Mutating an antibody Fv against a bacterial DUF6876 protein

The target is a bacterial DUF6876 domain-containing protein: MEQKEQLTPTQILNSLHGFIGSEQFYRIYPNVIITEGVKFLCDQANCFWLIDCIYSYQTIKKVAVETFQVIDLTVDLANHTGLIVVTDGNEVELMRQELEFTDFPLSQIRLYYTDSTVLLPREY

The starting Fv, with heavy (HC) and light (LC) chains each numbered sequentially: VH: EVQLVESGAEVKKPGSSVKVSCKASGGTSSNYIITWVRQAPGQGLEWVGGFLHFVGLTNYAQKFQGRVTITADESTSTAYMELTSLTSEDTAVYYCARSIDGRPHFLDPWGQGTLVTVSS VL: DIQLTQSPSSLSASVGDRVTITCQASQDNFYRYNWYQQKPGKAPNLLIYDAKNLHTGVPSRFRGSGSGTDFTFTISSLQPEDIATYYCQQINILTSTFGQGTRLEIK

Predicted structure:
Amino acid sequence: MEQKEQLTPTQILNSLHGFIGSEQFYRIYPNVIITEGVKFLCDQANCFWLIDCIYSYQTIKKVAVETFQVIDLTVDLANHTGLIVVTDGNEVELMRQELEFTDFPLSQIRLYYTDSTVLLPREY
Amino acid sequence: EVQLVESGAEVKKPGSSVKVSCKASGGTSSNYIITWVRQAPGQGLEWVGGFLHFVGLTNYAQKFQGRVTITADESTSTAYMELTSLTSEDTAVYYCARSIDGRPHFLDPWGQGTLVTVSS
Amino acid sequence: DIQLTQSPSSLSASVGDRVTITCQASQDNFYRYNWYQQKPGKAPNLLIYDAKNLHTGVPSRFRGSGSGTDFTFTISSLQPEDIATYYCQQINILTSTFGQGTRLEIK
């Protein structure tokens, strides 16, 4: 069975609902590992760059001191622009980054970063 | 459309240093990575280091650690690579390349290259 | 550090031939691999990014594929203007490495 077709945005979103925990973890950087659900997202949406972004944000002091971080990416699909906003667990904004260009296929995605792990909200 | 223009060729003596500039024109000065790559005559491409503008993160190839400094000046949209303690083995064309924030590994465009010749 | 082994180091082929170049990484870099074409006296030209994505304006005869640590670059039907040296590259926030290159010539 050859797997040549890319999943549509709707198919990706539907598949993400099935990731409610993780038995396998993948180390991307010394202090950043990802869950099965996040790896699926990155494989399907071609977005390992987002993991690189999260890693780079840990060099920002007020981000690094927060033990629980919420990463929200929103995308203007028509113009291929985006916005990443990182908040703590109490909705306090820690930083934001405007993306001049992104081909991320979903209009939004939320990730958590805690205990050196990037995970989907349903995996938490 | 972003274009990168590098400084002119240089001839240096062993033990000296060189500072190559890479000026961006067009585009914005938002987040990007500037990557420096060199190529000795008849040889392959060799990564020197990179600078992630948004967070100010710099990384260097182990081979150059301690001898290279990569910096940027946002007011002039210019990046710099300085290499010290030059030897003849540093004779190469030095390229800069840029990526943009949503594709930090997408290296396009490249500068035209700066030939640095180190000879006694 | 990730080491890249590119094969072959040189290759001669005829116009219309299928050309295959491989790149093997010492560890998985999660699709963050690029392929470049370089002609003498010119900067490298990006062809394929993130293992399999064709850069804008690159002819469809160029293709990247692979997963894990084994990546392949293919020219489906070699053209005279494809004479160049080809490089694979891995890149992430911490580091980047290039393969040693493959010089491609037309018979």

All structures and binding outcomes here are computed predictions, and none has been measured.

Problem 1. The first trial uses the starting design as the template, meaning the best design so far. Is LC Ile93Leu predicted to strengthen or weaken binding?

Solution. Neither; predicted binding stays about the same, and the template is unchanged. In CDR-L3, both isomers rest against target Tyr29, Asp52 and Tyr55, with a backbone hydrogen bond to Tyr29. The site seems indifferent to where the side chain branches. Nearby, LC Arg32 loses its hydrogen bond to target Tyr29, and some HC contacts shift.

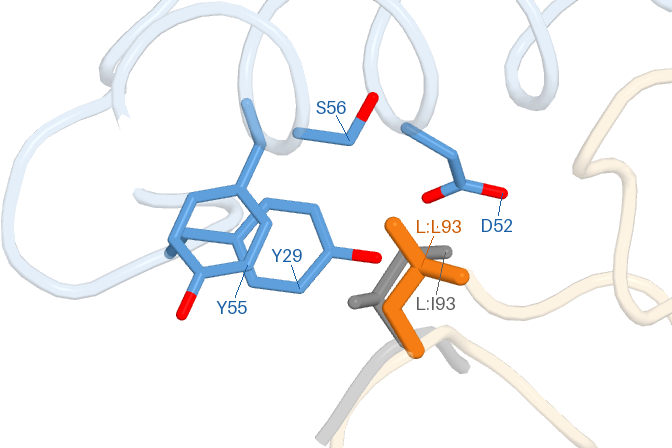
LC Ile93Leu, with the old side chain gray, the new one orange, and target Tyr29, Asp52, Tyr55 and Ser56 blue. Only one of the repeated predictions is pictured each time, with dashes for its possible hydrogen bonds; a bond that most other predictions lack is treated as absent in the text.

Problem 2. Determine whether LC Asn53Phe retains, exceeds or falls short of the template's predicted binding.

Solution. It is predicted to exceed it, and the variant becomes the template. In CDR-L2, asparagine only grazes target Asn46, whereas the larger phenylalanine ring lies against it, probably burying more surface. Hydrogen bonds also form from LC Asp50 to target Asn46, HC Ser29 to target Glu100, and HC Asn31 to the backbone of target Glu98, while HC Arg103 loses its salt bridge to target Asp103. Part of the benefit may come from this wider resettling.

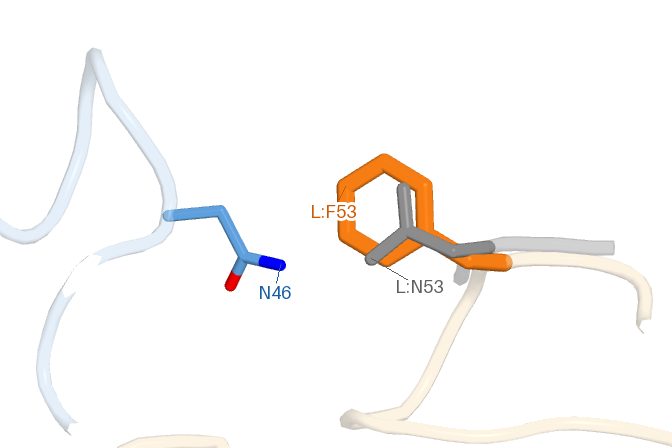
LC Asn53Phe beside target Asn46.

Problem 3. Good or bad for predicted binding: HC Phe54Gln?

Solution. Bad, so phenylalanine stays. Its ring, in CDR-H2, sits against target Tyr57, Met95 and Gln97, and glutamine keeps only the contact with Gln97. A flexible, polar amide is probably a poor partner for the aromatic and methionine side chains of this patch.

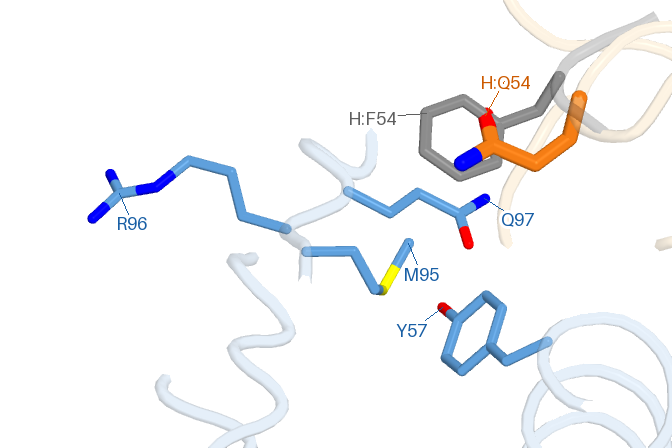
HC Phe54Gln with target Tyr57, Met95, Arg96 and Gln97.

Problem 4. True or false: LC Phe30Val strengthens predicted binding.

Solution. False; predicted binding gets much weaker, and the mutation is dropped. Both CDR-L1 residues touch target Tyr26, Ile28, Lys39 and Phe48, so their partners do not explain the result. LC Arg32 loses its hydrogen bond to target Tyr29, but that was tolerated in the first trial. A small, branched valine may simply fill this site less well than a flat ring.

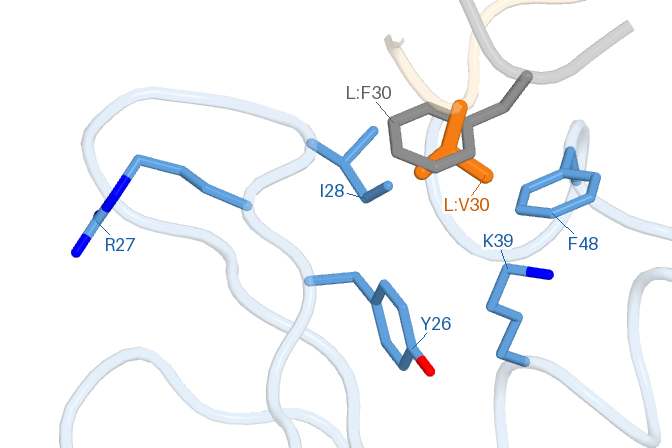
LC Phe30Val with target Tyr26, Ile28, Lys39 and Phe48.

Problem 5. Is HC Asp101Arg predicted to strengthen or weaken binding?

Solution. It is predicted to strengthen it, and joins LC Asn53Phe in the template. The CDR-H3 aspartate touches and hydrogen-bonds to target Gln97. Arginine does the same, but also reaches target Cys53 and hydrogen-bonds to Ser56. Its length and hydrogen-bond donors probably help it span this strand and helix, and its charge may suit the nearby target Asp52.

The backbone of HC Gly102 gains hydrogen bonds to target Thr102 and Asp103, and LC Phe53 now meets target Gln6. Together the gains appear to outweigh the lost contacts of HC Val55, Pro104 and His105 with target Ser56, Trp49 and Asp52, respectively.

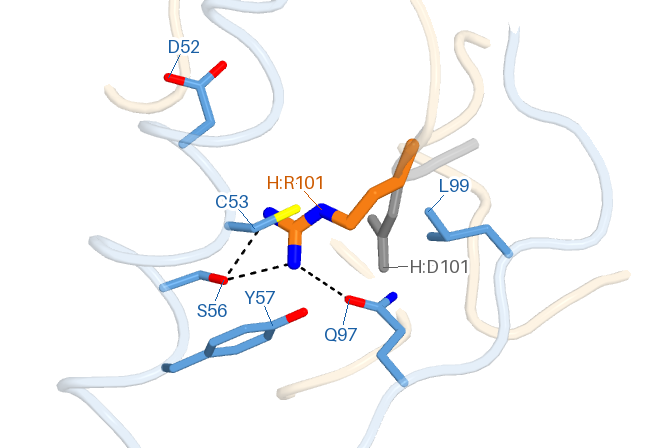
HC Asp101Arg with target Asp52, Cys53, Ser56 and Gln97.

Problem 6. Determine whether LC Asn92Asp retains, exceeds or falls short of the template's predicted binding.

Solution. It is predicted to retain it, and the template stands. These similarly shaped residues both lean on target Tyr29 from CDR-L3, and the added negative charge finds no new partner.

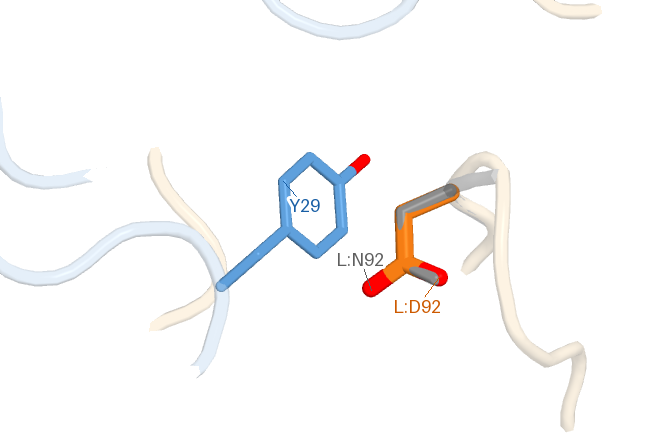
LC Asn92Asp beside target Tyr29.

Problem 7. Good or bad for predicted binding: HC Leu52Val?

Solution. Neither, so leucine stays. This CDR-H2 residue only brushes target Ser56. The shorter valine makes no lasting contact, while HC Val55 comes to rest against that serine. There was apparently little to lose.

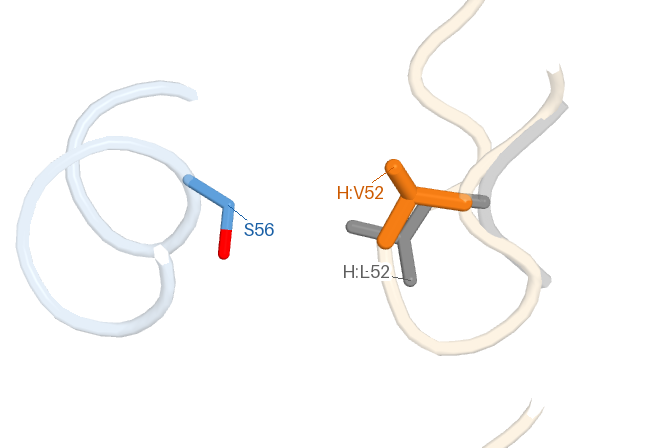
HC Leu52Val beside target Ser56.

Problem 8. True or false: LC Ile93Leu strengthens predicted binding now that the template carries LC Asn53Phe + HC Asp101Arg.

Solution. False; predicted binding is essentially unchanged, and isoleucine stays. Leucine again preserves the contacts with target Tyr29, Asp52 and Tyr55, including the backbone hydrogen bond. The isomers look interchangeable in both backgrounds.

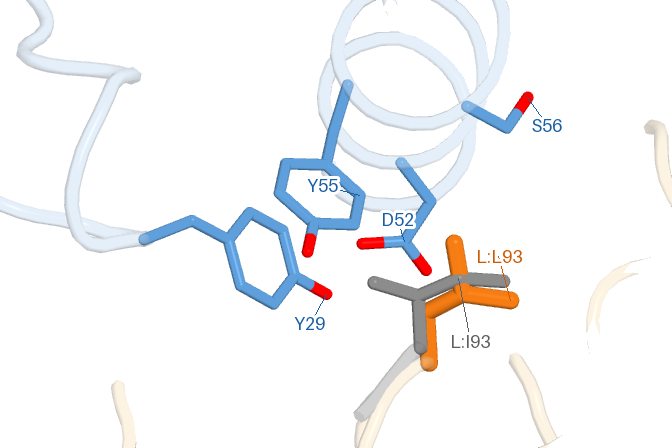
LC Ile93Leu with target Tyr29, Asp52, Tyr55 and Ser56.

Problem 9. Is LC Leu94Lys predicted to strengthen or weaken binding?

Solution. It is predicted to weaken it greatly, and is discarded. Like leucine, lysine at this CDR-L3 position lies against target Tyr29 and Tyr55, but it brings a charge that may be costly to shield from water. Farther away, HC Ser29 and Asn31 lose hydrogen bonds to target Glu100 and Gln97, and HC Arg101 leaves target Cys53. New contacts from HC Arg103 and His105 to target Trp49, and a restored salt bridge to target Asp103, evidently do not compensate.

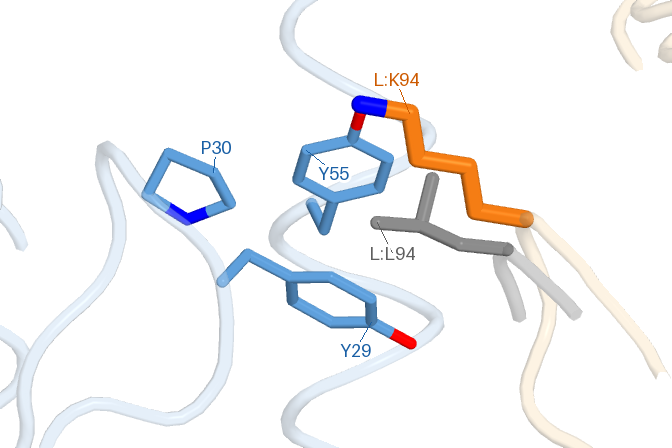
LC Leu94Lys with target Tyr29, Pro30 and Tyr55.

Problem 10. Determine whether LC Tyr31Asp retains, exceeds or falls short of the template's predicted binding.

Solution. It is expected to retain it, leaving the template as it is. The CDR-L1 tyrosine only skims target Asp43, and aspartate has no stable contact. The position is probably too peripheral for the lost ring or the like charge to matter.

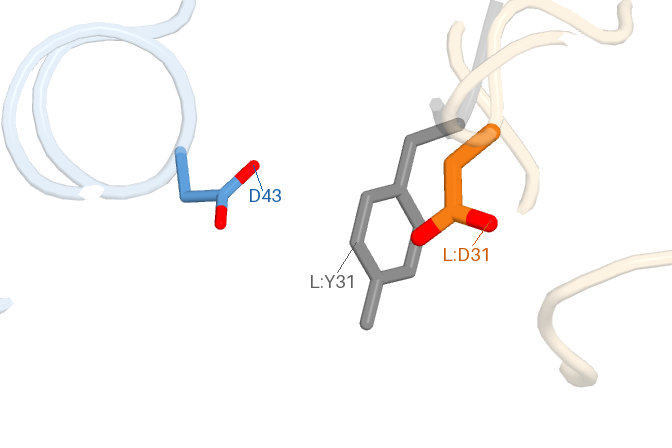
LC Tyr31Asp beside target Asp43.

Problem 11. Good or bad for predicted binding: HC Arg103Ile?

Solution. Very bad, so arginine stays. It lies against target Phe101, whereas isoleucine meets target Trp49 instead. HC Arg101 also loses its hold on target Cys53 and Ser56, and HC Asn31 its hydrogen bond to target Gln97. The shorter, branched residue may reseat CDR-H3 at the expense of surrounding contacts.

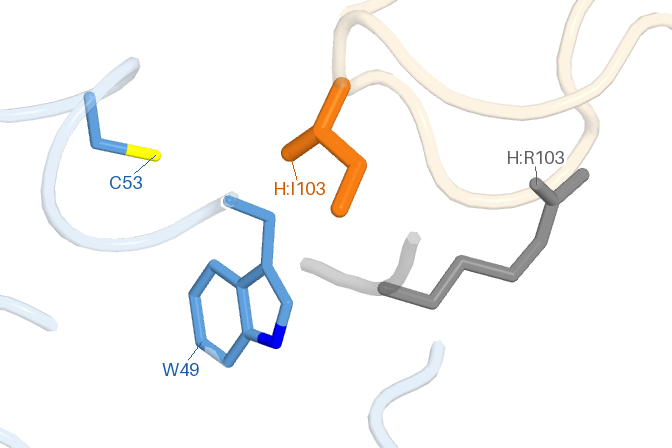
HC Arg103Ile with target Trp49 and Cys53, the old binder superimposed on the new pose.

Problem 12. True or false: HC Gly102Leu strengthens predicted binding.

Solution. False; predicted binding falls sharply, and glycine is kept. Leucine touches target Glu100 but gives up the backbone hydrogen bonds to target Thr102 and Asp103. Next door, HC Arg101 trades its contact with target Cys53 and its hydrogen bonds to Ser56 and Gln97 for a contact with target Phe101. Having no side chain, glycine probably lets CDR-H3 bend and approach the target in a way leucine cannot.

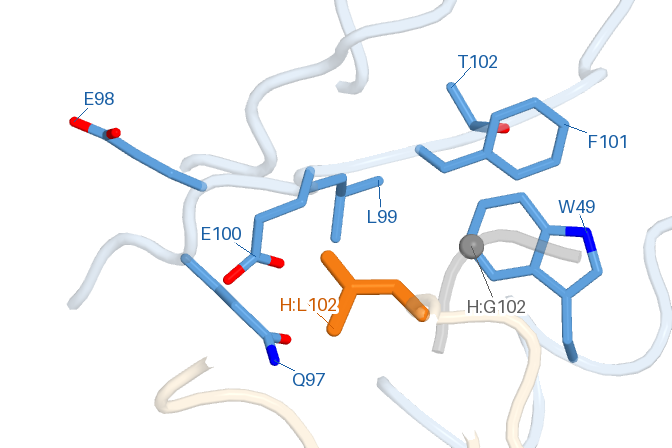
HC Gly102Leu with target Trp49 and Gln97 through Thr102.

Problem 13. Is HC His53Val predicted to strengthen or weaken binding?

Solution. Neither; predicted binding is about the same, and histidine stays. Neither residue engages the target steadily from this CDR-H2 position. HC Asn31 swaps a hydrogen bond to target Gln97 for one to the backbone of target Glu100, apparently an even exchange.

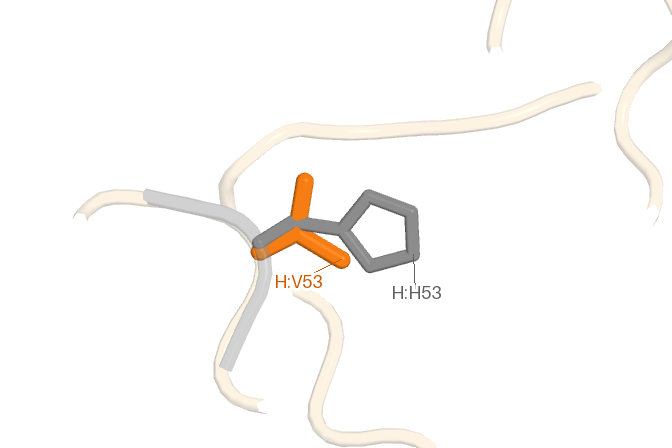
HC His53Val, with no target residue near enough to be drawn.

Problem 14. Determine whether LC Phe30His retains, exceeds or falls short of the template's predicted binding.

Solution. It is predicted to retain it, and the template keeps phenylalanine. Histidine still lies against target Tyr26, Ile28 and Phe48, though not Lys39, and a salt bridge appears between LC Arg63 and target Glu2. Set beside the valine result, this suggests that a flat ring matters more here than hydrophobicity alone.

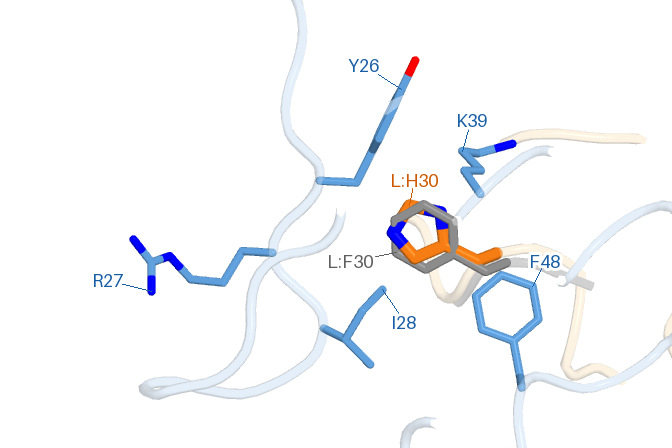
LC Phe30His with target Tyr26, Ile28, Lys39 and Phe48.

Problem 15. Good or bad for predicted binding: LC Tyr31Lys?

Solution. Neither, so tyrosine stays. Despite its complementary charge, lysine only grazes target Asp43, as tyrosine does, and forms no salt bridge. With either charge tolerated, this position seems to contribute little.

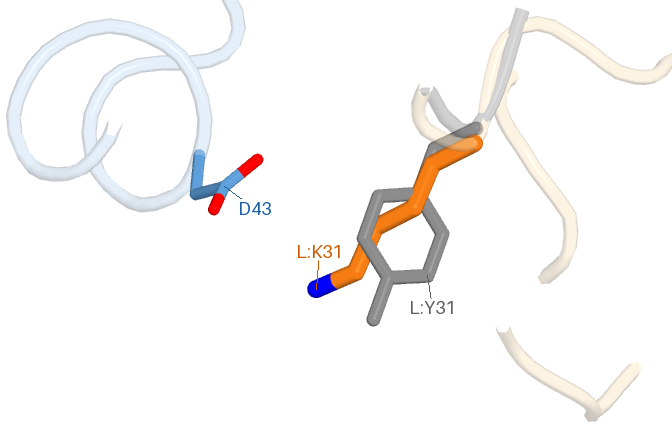
LC Tyr31Lys beside target Asp43.

Problem 16. True or false: HC Phe54Tyr strengthens predicted binding.

Solution. False; predicted binding gets weaker, and the mutation is dropped. Tyrosine stays against target Tyr57 and Gln97 and adds packing and a hydrogen bond with Ser56, but loses Met95. Glutamine also lost that methionine, which suggests that the patch prefers a wholly nonpolar ring to an extra hydrogen bond.

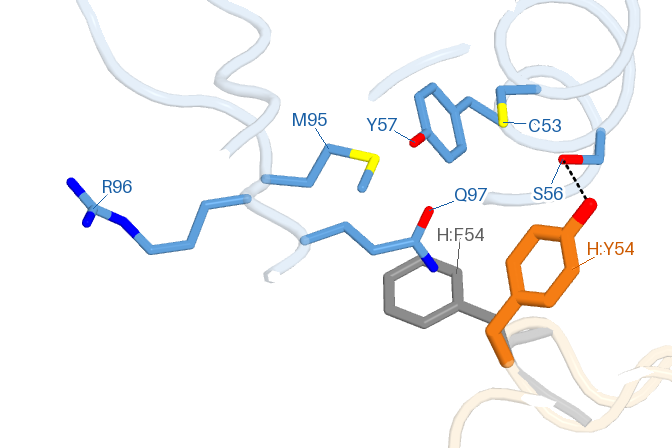
HC Phe54Tyr with target Ser56, Tyr57, Met95 and Gln97.

Problem 17. Is LC Arg32Gln predicted to strengthen or weaken binding?

Solution. Neither; predicted binding holds about level, and arginine stays. From CDR-L1 it hydrogen-bonds to target Tyr29, rests on Phe48 and forms a salt bridge with Asp52. Glutamine merely brushes that aspartate, and LC Phe53 loses touch with target Gln6. The contacts do not explain why these losses cost so little.

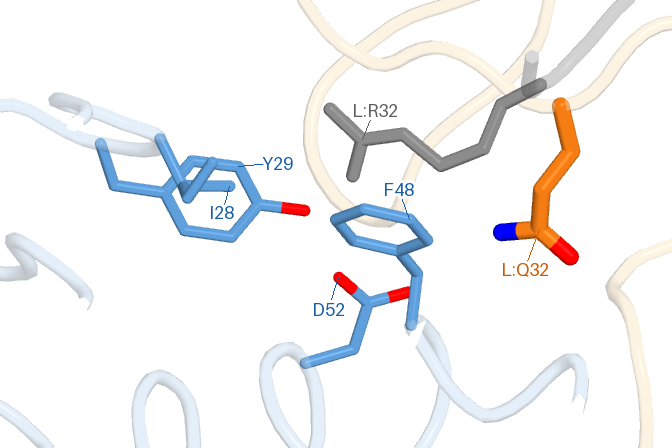
LC Arg32Gln with target Ile28, Tyr29, Phe48 and Asp52.

The best design overall carries LC Asn53Phe + HC Asp101Arg. It is predicted to bind far better than the starting design, and its interface is modelled with confidence.

Its sequence: VH: EVQLVESGAEVKKPGSSVKVSCKASGGTSSNYIITWVRQAPGQGLEWVGGFLHFVGLTNYAQKFQGRVTITADESTSTAYMELTSLTSEDTAVYYCARSIRGRPHFLDPWGQGTLVTVSS VL: DIQLTQSPSSLSASVGDRVTITCQASQDNFYRYNWYQQKPGKAPNLLIYDAKFLHTGVPSRFRGSGSGTDFTFTISSLQPEDIATYYCQQINILTSTFGQGTRLEIK

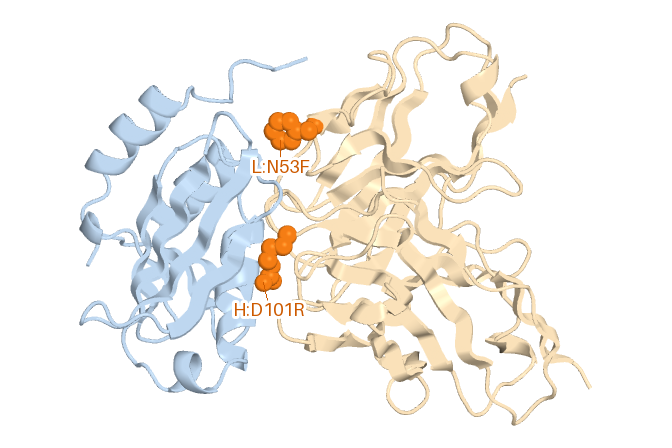
The final complex, with the target pale blue, the binder pale orange, and the side chains of LC Asn53Phe + HC Asp101Arg as orange spheres.

For this target, the predictions favor a CDR-H3 with a long hydrogen-bond donor, HC Arg101, reaching target Cys53, Ser56 and Gln97. Beside it they favor HC Gly102, whose backbone bonds to the target loop at Thr102 and Asp103, and HC Arg103 against target Phe101. Rings are preferred around this loop: HC Phe54 on target Tyr57 and Met95, LC Phe53 on target Asn46 and Gln6, and phenylalanine or histidine at LC position 30 against target Tyr26, Ile28 and Phe48. Target Tyr29 and Tyr55 appear to suit aliphatic partners, namely LC Leu94 and either isoleucine or leucine at LC position 93.

The predictions argue against glutamine or tyrosine at HC position 54, leucine at HC 102, isoleucine at HC 103, valine at LC 30 and lysine at LC 94. They are largely indifferent to the mutations tried at HC positions 52 and 53 and LC positions 31, 32 and 92.